Biochemist: How does a small helical protein grip a site where oily helices and aromatic loops lie among arginines and asparagines? It has to cover the grease without stranding polar groups. The target is the ribosome association toxin RatA from unclassified Porticoccaceae, and the binder is a 74-residue minibinder.

Target sequence: MVCSMSVVSVSREINTSKSALWQLISSEGNLEKFHPFCKKNEVISWSGKTSEDKLTYLNNRTFIRKWNSWEESNGYTLTISNTRFSADVDWSITGNTKKSSITISIRPNFLPNNPIAQWFAFNLLIKHRLRNYLDHVLTGLNDFLITDTKVSANQYGVHPWFS

Starting binder: QSIIEIIQTLAAVIIIYALQRRIRELRRRKDENDDDDDEDEEIEAEIRILQNLDYRLMAFIFQGDNPDVLDELQ

This is the structural model for those sequences.
């Protein structure tokens, strides 16, 4: 009876080549260039599908990103987690030499086991905070790729979880 | 599954929305009164307390446990 689908996806078209987009998101420490809520992005290992890094948000909350798959030029998947929360994340890109598109999808792994409570928590609160988060990240990604200018902390506003 | 868990989740969501409304009001007050560094510091400290409570309420919802939310207001 109760639906348990809990994935948030946001897409953005960018006036830059697929190659430029891939070079950015596949580079060590890339979140420091464009992620408006990133304070520090420290690489633990950088080896494609077995990569790991650490993301410290502006409020010093710290998460580990562990890659699960890596498809050269097309995207990758990873799990981001700390002691209380985790989520599976998919970064998928398409495009050509002039334009590109990126979709980031997040599936939280921390929702309540009760499917009715899960539905309320996700649809009334979690979905909106994740969509807002992804919108800001993708805006920063776009602005960095177009202007080659590092995105400032909270450039598009604060976020209740990360600022 | 317990109806109590559903009620607790809804109550936590309601409290979280109230916390966010209070944080927005504090930010508006800070923006309007930007010449007093001591007052701005007090406002930011209150915002951090409310953000931490928001985070702990989120953890309560997601873990499905019944932690005492009031213990986190210390």
């Amino acid at each position: 009876m109760v639906c348990s689908m809990s994935v948030v996806s946001v897409s953005r078209e960018i006036n830059t080549s697929k190659s430029a987009l891939w070079q950015l998101i596949s580079s060590e420490g890339n979140l420091e260039k464009f992620h408006p809520f990133c304070k520090k992005n420290e690489v633990i290992s950088w080896s494609g599908k077995t990569s790991e890094d650490k993301l410290t948000y502006l409020n010093n909350r710290t998460f580990i990103r562990k890659w699960n798959s890596w498809e050269e030029s097309n995207g990758y998947t990873l799990t981001i987690s700390n002691t209380r929360f985790s989520a599976d994340v998919d970064w998928s890109i398409t495009g050509n030499t002039k334009k590109s598109s990126i979709t980031i999808s997040i599936r939280p792994n921390f929702l309540p086991n009760n499917p009715i409570a899960q539905w309320f928590a996700f649809n009334l609160l979690i979905k909106h905070r994740l969509r807002n988060y992804l919108d800001h990240v993708l805006t920063g990604l776009n602005d960095f790729l177009i202007t080659d200018t590092k995105v400032s902390a909270n450039q598009y506003g604060v976020h209740p979880w990360f600022s | 599954q317990s109806i109590i868990e559903i009620i607790q989740t809804l109550a936590a969501v309601i409290i979280i929305y109230a916390l966010q409304r209070r944080i927005r009001e504090l930010r508006r007050r800070k923006d309007e009164n930007d010449d007093d560094d001591d007052e701005d510091e007090e406002i930011e400290a209150e915002i951090r307390i409310l953000q931490n409570l928001d985070y702990r309420l989120m953890a309560f919802i997601f873990q499905g446990d019944n932690p005492d939310v009031l213990d986190e207001l210390q």

Structural biologist: All the structures and outcomes here are computed predictions, untested by experiment. At the start, the binder's first helix lays Ile6, Thr9, Leu10, Val13 and Ile16 along the target's stretch from Ile116 to Leu125. Its second helix brings Tyr55, Met58 and Phe62 against the target's Phe85, and Asp54 to its Arg129. Each mutant is compared with the reference, the best design so far.

Biochemist: What does Val13Glu do?

Structural biologist: Predicted binding is far weaker. Val13, in the first helix, rests on the target's Leu124, and with glutamate there the binder has no reliable placement. Burying a carboxylate among hydrocarbon side chains probably costs too much.

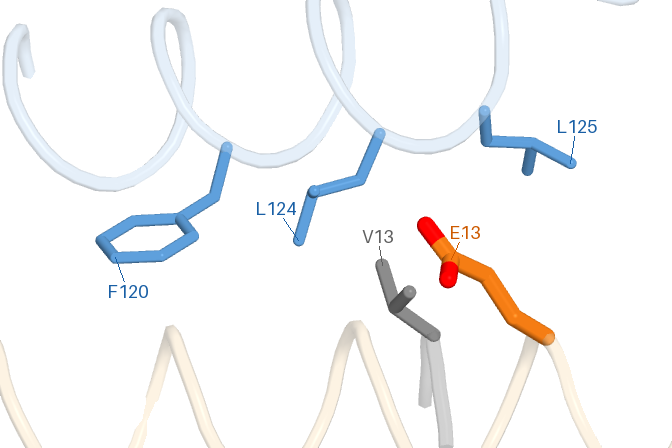
Val13Glu near the target's Phe120, Leu124 and Leu125, with the old side chain gray, the new one orange and target residues blue. These views use one predicted model apiece and draw its polar contacts as dashes; the text follows the consensus of the predictions, so the two can differ.

Biochemist: And Gln20Gly, further along that helix?

Structural biologist: It is a far better predicted binder and becomes the reference. Gln20 only grazes the target's Arg129 and Pro160, and glycine makes no lasting contact. Elsewhere, the binder's Met58 trades the target's Leu125 for Phe85, and its Gln51 gains a backbone hydrogen bond to Arg61. Removing a poorly engaged side chain may let the helices settle differently.

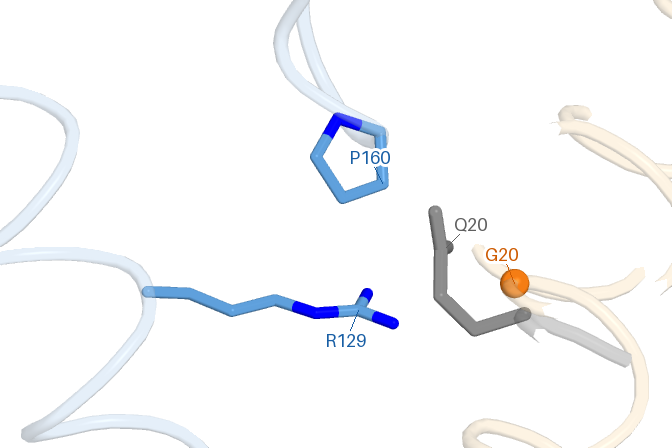
Gln20Gly beside the target's Arg129 and Pro160.

Biochemist: What about Met58Ile in the second helix?

Structural biologist: That is a poorer predicted binder. Methionine reaches the target's Phe85, Ile126 and Trp161; isoleucine keeps the aromatic partners but misses Ile126. The binder's Phe62 and Gln63 also lose some packing. A long, flexible chain seems to suit this recess better than a shorter, branched one.

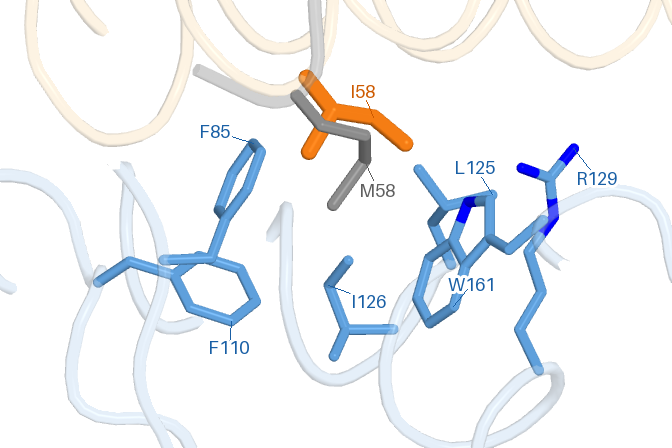
Met58Ile among target residues including Phe85, Ile126 and Trp161.

Biochemist: How does Ile23Val fare?

Structural biologist: Predicted binding is stronger, so the reference now carries Val23 alongside Gly20. Neither isoleucine nor valine touches the target consistently from this first-helix position, and the contacts leave the gain unexplained.

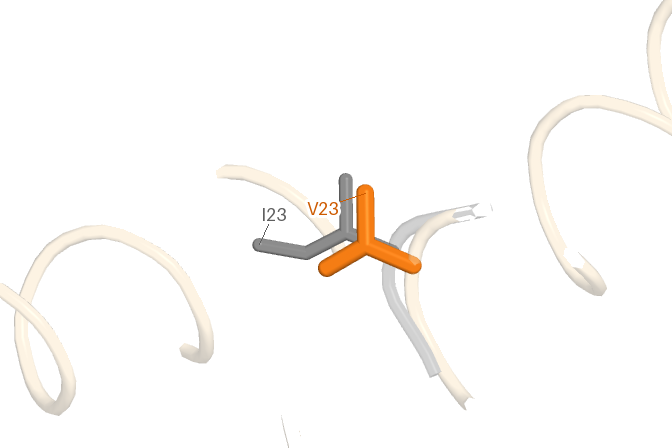
Ile23Val, with no target residue close enough to be drawn.

Biochemist: Back at position 13, what happens with Val13Trp?

Structural biologist: The mutant is a much poorer predicted binder. Valine now nestles against the target's Ala121 and Leu125, whereas tryptophan leaves the complex without a dependable arrangement. The indole is probably too bulky. Taken with the glutamate result, this suggests a position that needs to be both nonpolar and compact.

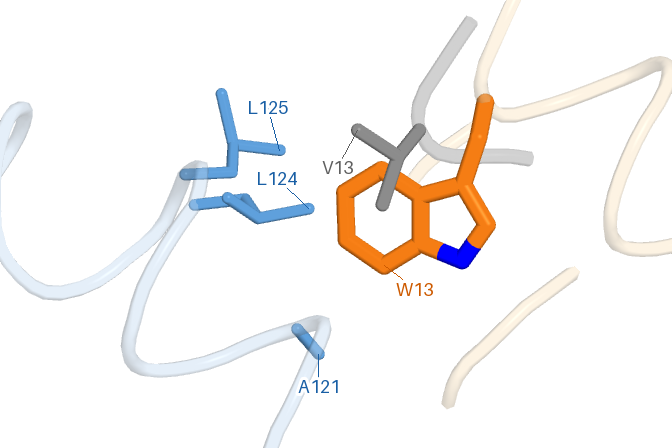
Val13Trp beside the target's Ala121, Leu124 and Leu125.

Biochemist: Take Tyr55Glu + Met58Phe + Val69Phe + Glu72Ser together.

Structural biologist: Predicted binding is far weaker, and no convincing complex emerges. In the reference, Tyr55 lies against the target's Arg61, Arg84 and Phe85 and hydrogen-bonds to Asn82, while Met58 fills the neighbouring recess. In the binder's third helix, Val69 merely brushes the target and Glu72 stays clear. The second-helix mutations are the likelier cause, but their effects cannot be separated.

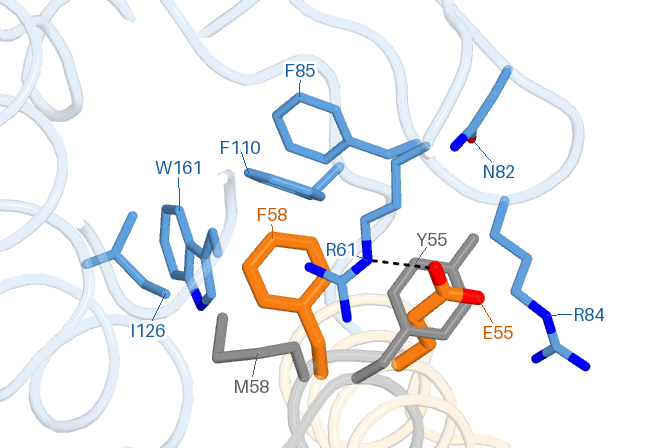
Tyr55Glu and Met58Phe among target residues including Arg61, Asn82, Arg84, Phe85 and Trp161.

Biochemist: What does Asp54Asn give?

Structural biologist: A far poorer predicted binder. Asp54 forms a salt bridge with the target's Arg129, and the similarly sized but neutral asparagine holds no steady contact. Nearby packing shifts too, with the binder's Val13 leaving Ala121 and Met58 leaving Ile126. I infer that this reference depends on Asp54 to give the arginine a negative partner.

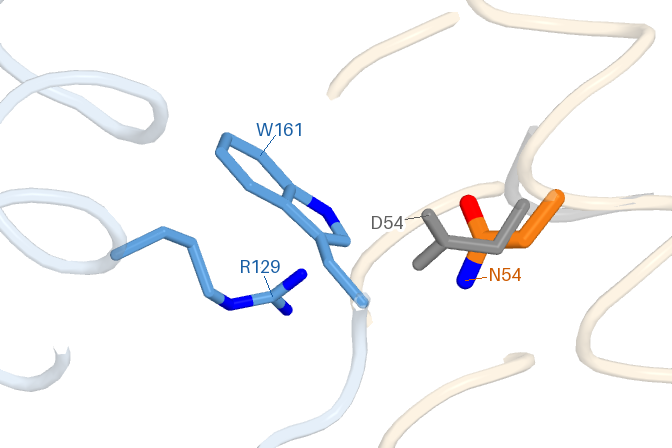
Asp54Asn near the target's Arg129 and Trp161.

Biochemist: And Tyr17Arg + Gly20Glu + Arg27Phe + Glu72Ser?

Structural biologist: Predicted binding is stronger, and the whole set passes into the reference. The binder shifts on the target. Glu20 now forms a salt bridge with Arg129, packs against Pro160 and hydrogen-bonds to Trp161, while the binder's Asp54 gives up its own bridge. Phe27 keeps the old contact with the target's Val158 and adds Ser163, and the binder's Val23 comes to rest on Pro160.

There are apparent costs. Arg17 loses tyrosine's hydrogen bond to the target's Leu124 backbone and its packing on Leu125, and the binder's Arg24 approaches the like-charged Arg129. Ser72 stays off the interface. Glu20 is an appealing explanation, but no single mutation can take the credit.

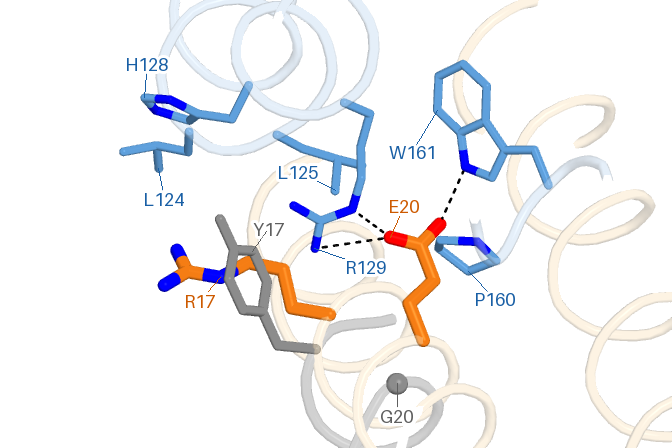
Tyr17Arg and Gly20Glu near target residues including Leu124, Leu125, Arg129, Pro160 and Trp161.

Biochemist: What about Tyr55Gly on its own?

Structural biologist: It is a much poorer predicted binder, with no well-defined position on the target. Glycine removes the ring that lies against the target's Arg61, Arg84 and Phe85, along with the hydroxyl that reaches Asn82. Tyrosine looks like an anchor, although glycine could also loosen the helix itself.

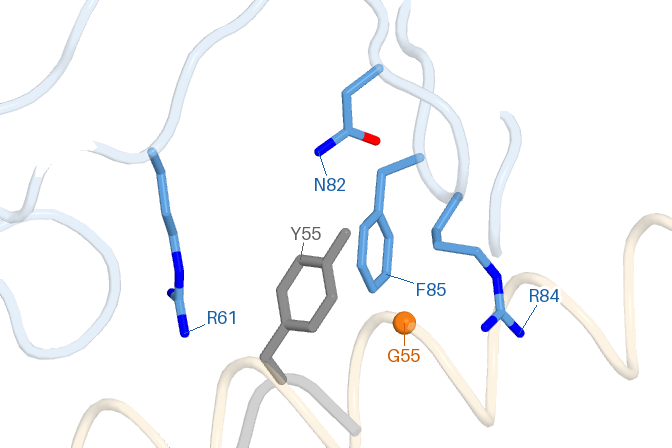
Tyr55Gly, laid onto the earlier design's pose, with the target's Arg61, Asn82, Arg84 and Phe85.

Biochemist: How does Asp54Ile compare with this reference?

Structural biologist: Predicted binding is about the same, so the reference stands. Both side chains only skim the target's Trp161. Losing this charge was costly earlier, but the binder's Glu20 now pairs with Arg129, which presumably frees position 54. A residue's value depends on what its neighbours already supply.

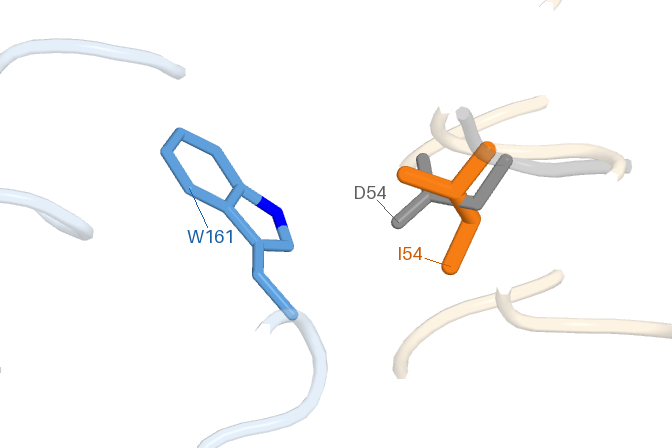
Asp54Ile beside the target's Trp161.

Biochemist: And Val23Phe?

Structural biologist: Predicted binding is far weaker. Valine sits against the target's Pro160, and with phenylalanine the binder finds no trustworthy fit. The ring probably crowds that loop, which would agree with the earlier preference for valine over isoleucine.

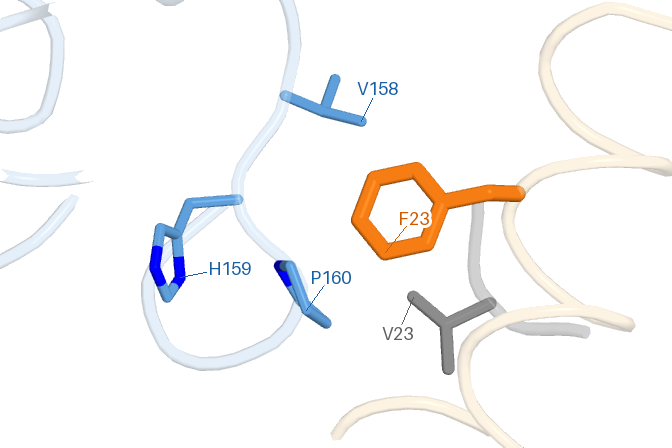
Val23Phe, laid onto the earlier design's pose, with the target's Val158, His159 and Pro160.

Biochemist: What comes of Ser2Gly + Arg48Phe + Asp54Glu + Asp68Asn?

Structural biologist: It is an equally good predicted binder, near enough, and is not carried forward. Glu54 reaches far enough to hydrogen-bond to the target's Trp161. Meanwhile, Gly2 loses serine's hydrogen bond to Asn114, Phe48 loses arginine's to the Ser163 backbone, and Asn68 drops a faint contact with Arg84. Gains and losses may cancel, or each may be small.

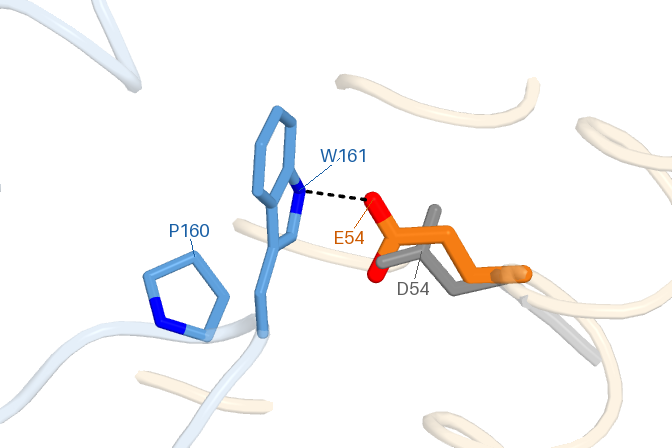
Asp54Glu near the target's Pro160 and Trp161.

Biochemist: Consider Leu10Ile + Glu20Arg + Phe62Ser + Asp68Met.

Structural biologist: That is a far poorer predicted binder, with no credible docked structure. Arg20 puts a positive charge where glutamate paired with the target's Arg129. Ser62 removes a ring lodged among the target's Phe110, Pro112, Ala121, Leu125 and Ile126. Either could be enough, though neither is isolated. The binder's Leu10 also packed on Phe120, whereas Asp68 hardly met the target.

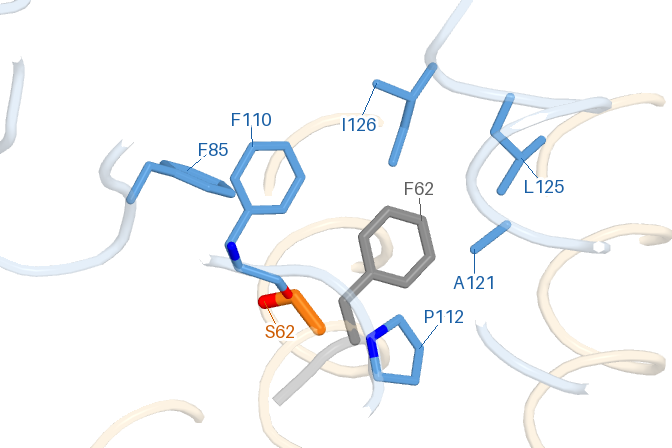
Phe62Ser among the target's Phe85, Phe110, Pro112, Ala121, Leu125 and Ile126.

Biochemist: What does Leu73Asn do, in the binder's tail?

Structural biologist: Predicted binding is essentially unchanged, and the reference keeps leucine. It has no regular partner, while asparagine hydrogen-bonds to the target's Thr83. An exposed bond like this probably gains little over bonding to water.

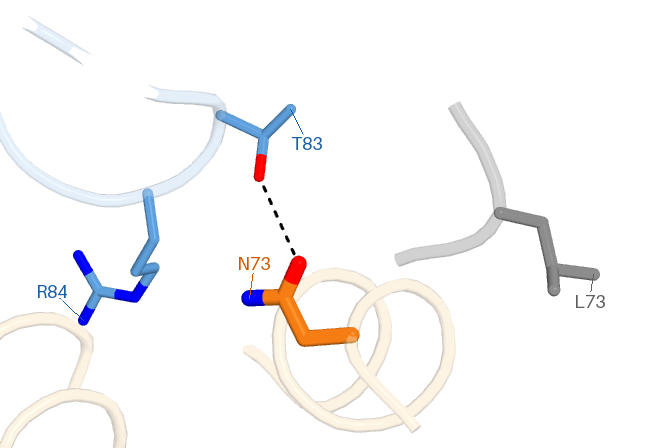
Leu73Asn near the target's Thr83 and Arg84, with the old binder laid onto the new pose.

Biochemist: And Met58Ala?

Structural biologist: Predicted binding is weaker. Methionine spans the target's Phe85 and Trp161, but alanine touches only Phe85. As with isoleucine, shortening the side chain appears to leave the recess underfilled.

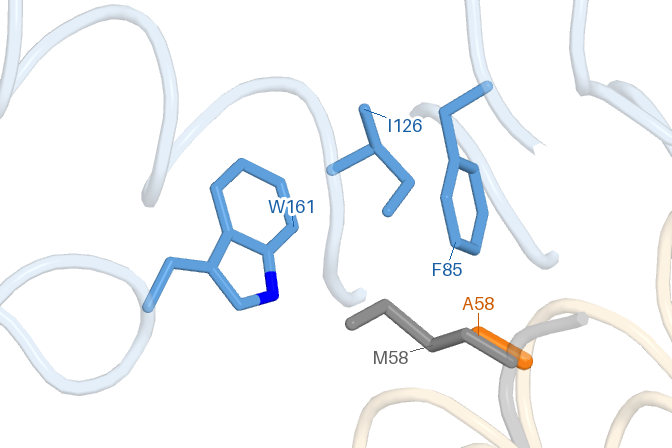
Met58Ala with the target's Phe85, Ile126 and Trp161.

Biochemist: How about Glu5Asp, early in the first helix?

Structural biologist: It is a comparable predicted binder, so glutamate stays. Glu5 hydrogen-bonds to the target's Asn114, while the shorter aspartate simply leans against it. That bond at the rim seems dispensable.

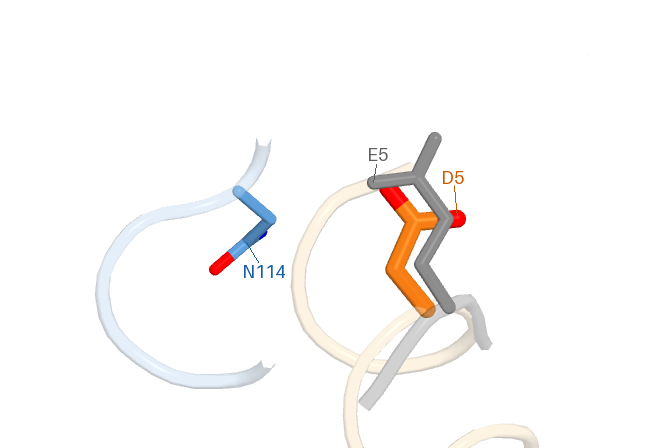
Glu5Asp beside the target's Asn114.

Biochemist: What happens with Phe62Met?

Structural biologist: Predicted binding hardly changes, and the reference holds. Methionine keeps contact with the target's Phe110 and Ile126 but lets go of Pro112, Ala121 and Leu125. A sizeable nonpolar side chain apparently suffices here, even without a ring.

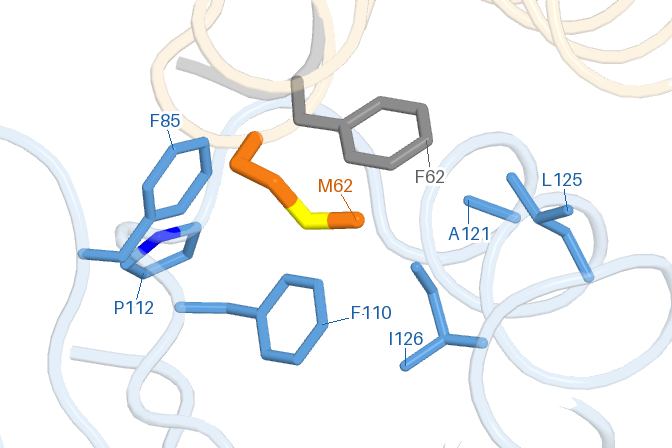
Phe62Met among target residues including Phe110, Pro112, Ala121, Leu125 and Ile126.

Biochemist: So which design is best overall?

Structural biologist: The one carrying Tyr17Arg + Gln20Glu + Ile23Val + Arg27Phe + Glu72Ser relative to the start, with position 20 having passed through glycine. It is a far better predicted binder than the starting design, and its interface is modelled with confidence.

Final binder: QSIIEIIQTLAAVIIIRALERRVRELFRRKDENDDDDDEDEEIEAEIRILQNLDYRLMAFIFQGDNPDVLDSLQ

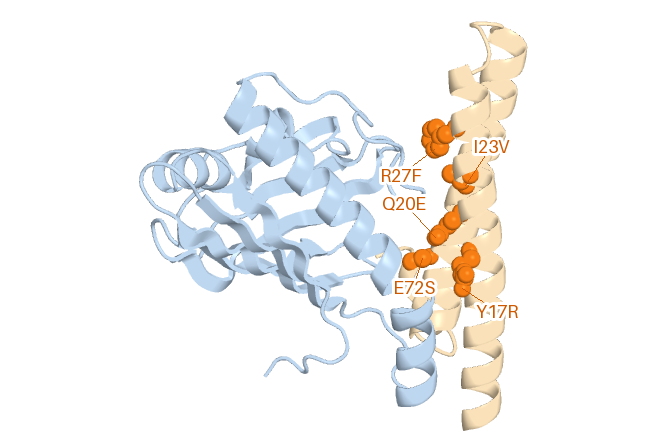
The whole final complex, with the target pale blue, the binder pale orange and side chains that differ from the start as orange spheres.

Biochemist: What does this target want from a binder?

Structural biologist: The predictions favor a closely fitted nonpolar core with an acidic partner for the target's Arg129. On the binder's first helix, that means compact valines at 13 and 23, facing the target's Leu125 and Pro160. Ile6, Thr9, Leu10, Ile16 and Phe27 extend the packing, although none is tested alone.

On the second helix, they favor tyrosine at 55 against the target's Arg61, Asn82, Arg84 and Phe85, methionine at 58 between Phe85 and Trp161, and phenylalanine or methionine at 62 by Phe110 and Ile126. The acid can come from Asp54 or, in the best design, Glu20, which leaves position 54 tolerant. Hydrogen bonds at the rim make little predicted difference.

Avoid charge at 13, bulky rings at 13 or 23, stripping the side chain from 55, shortening 58, and leaving the target's Arg129 without a carboxylate.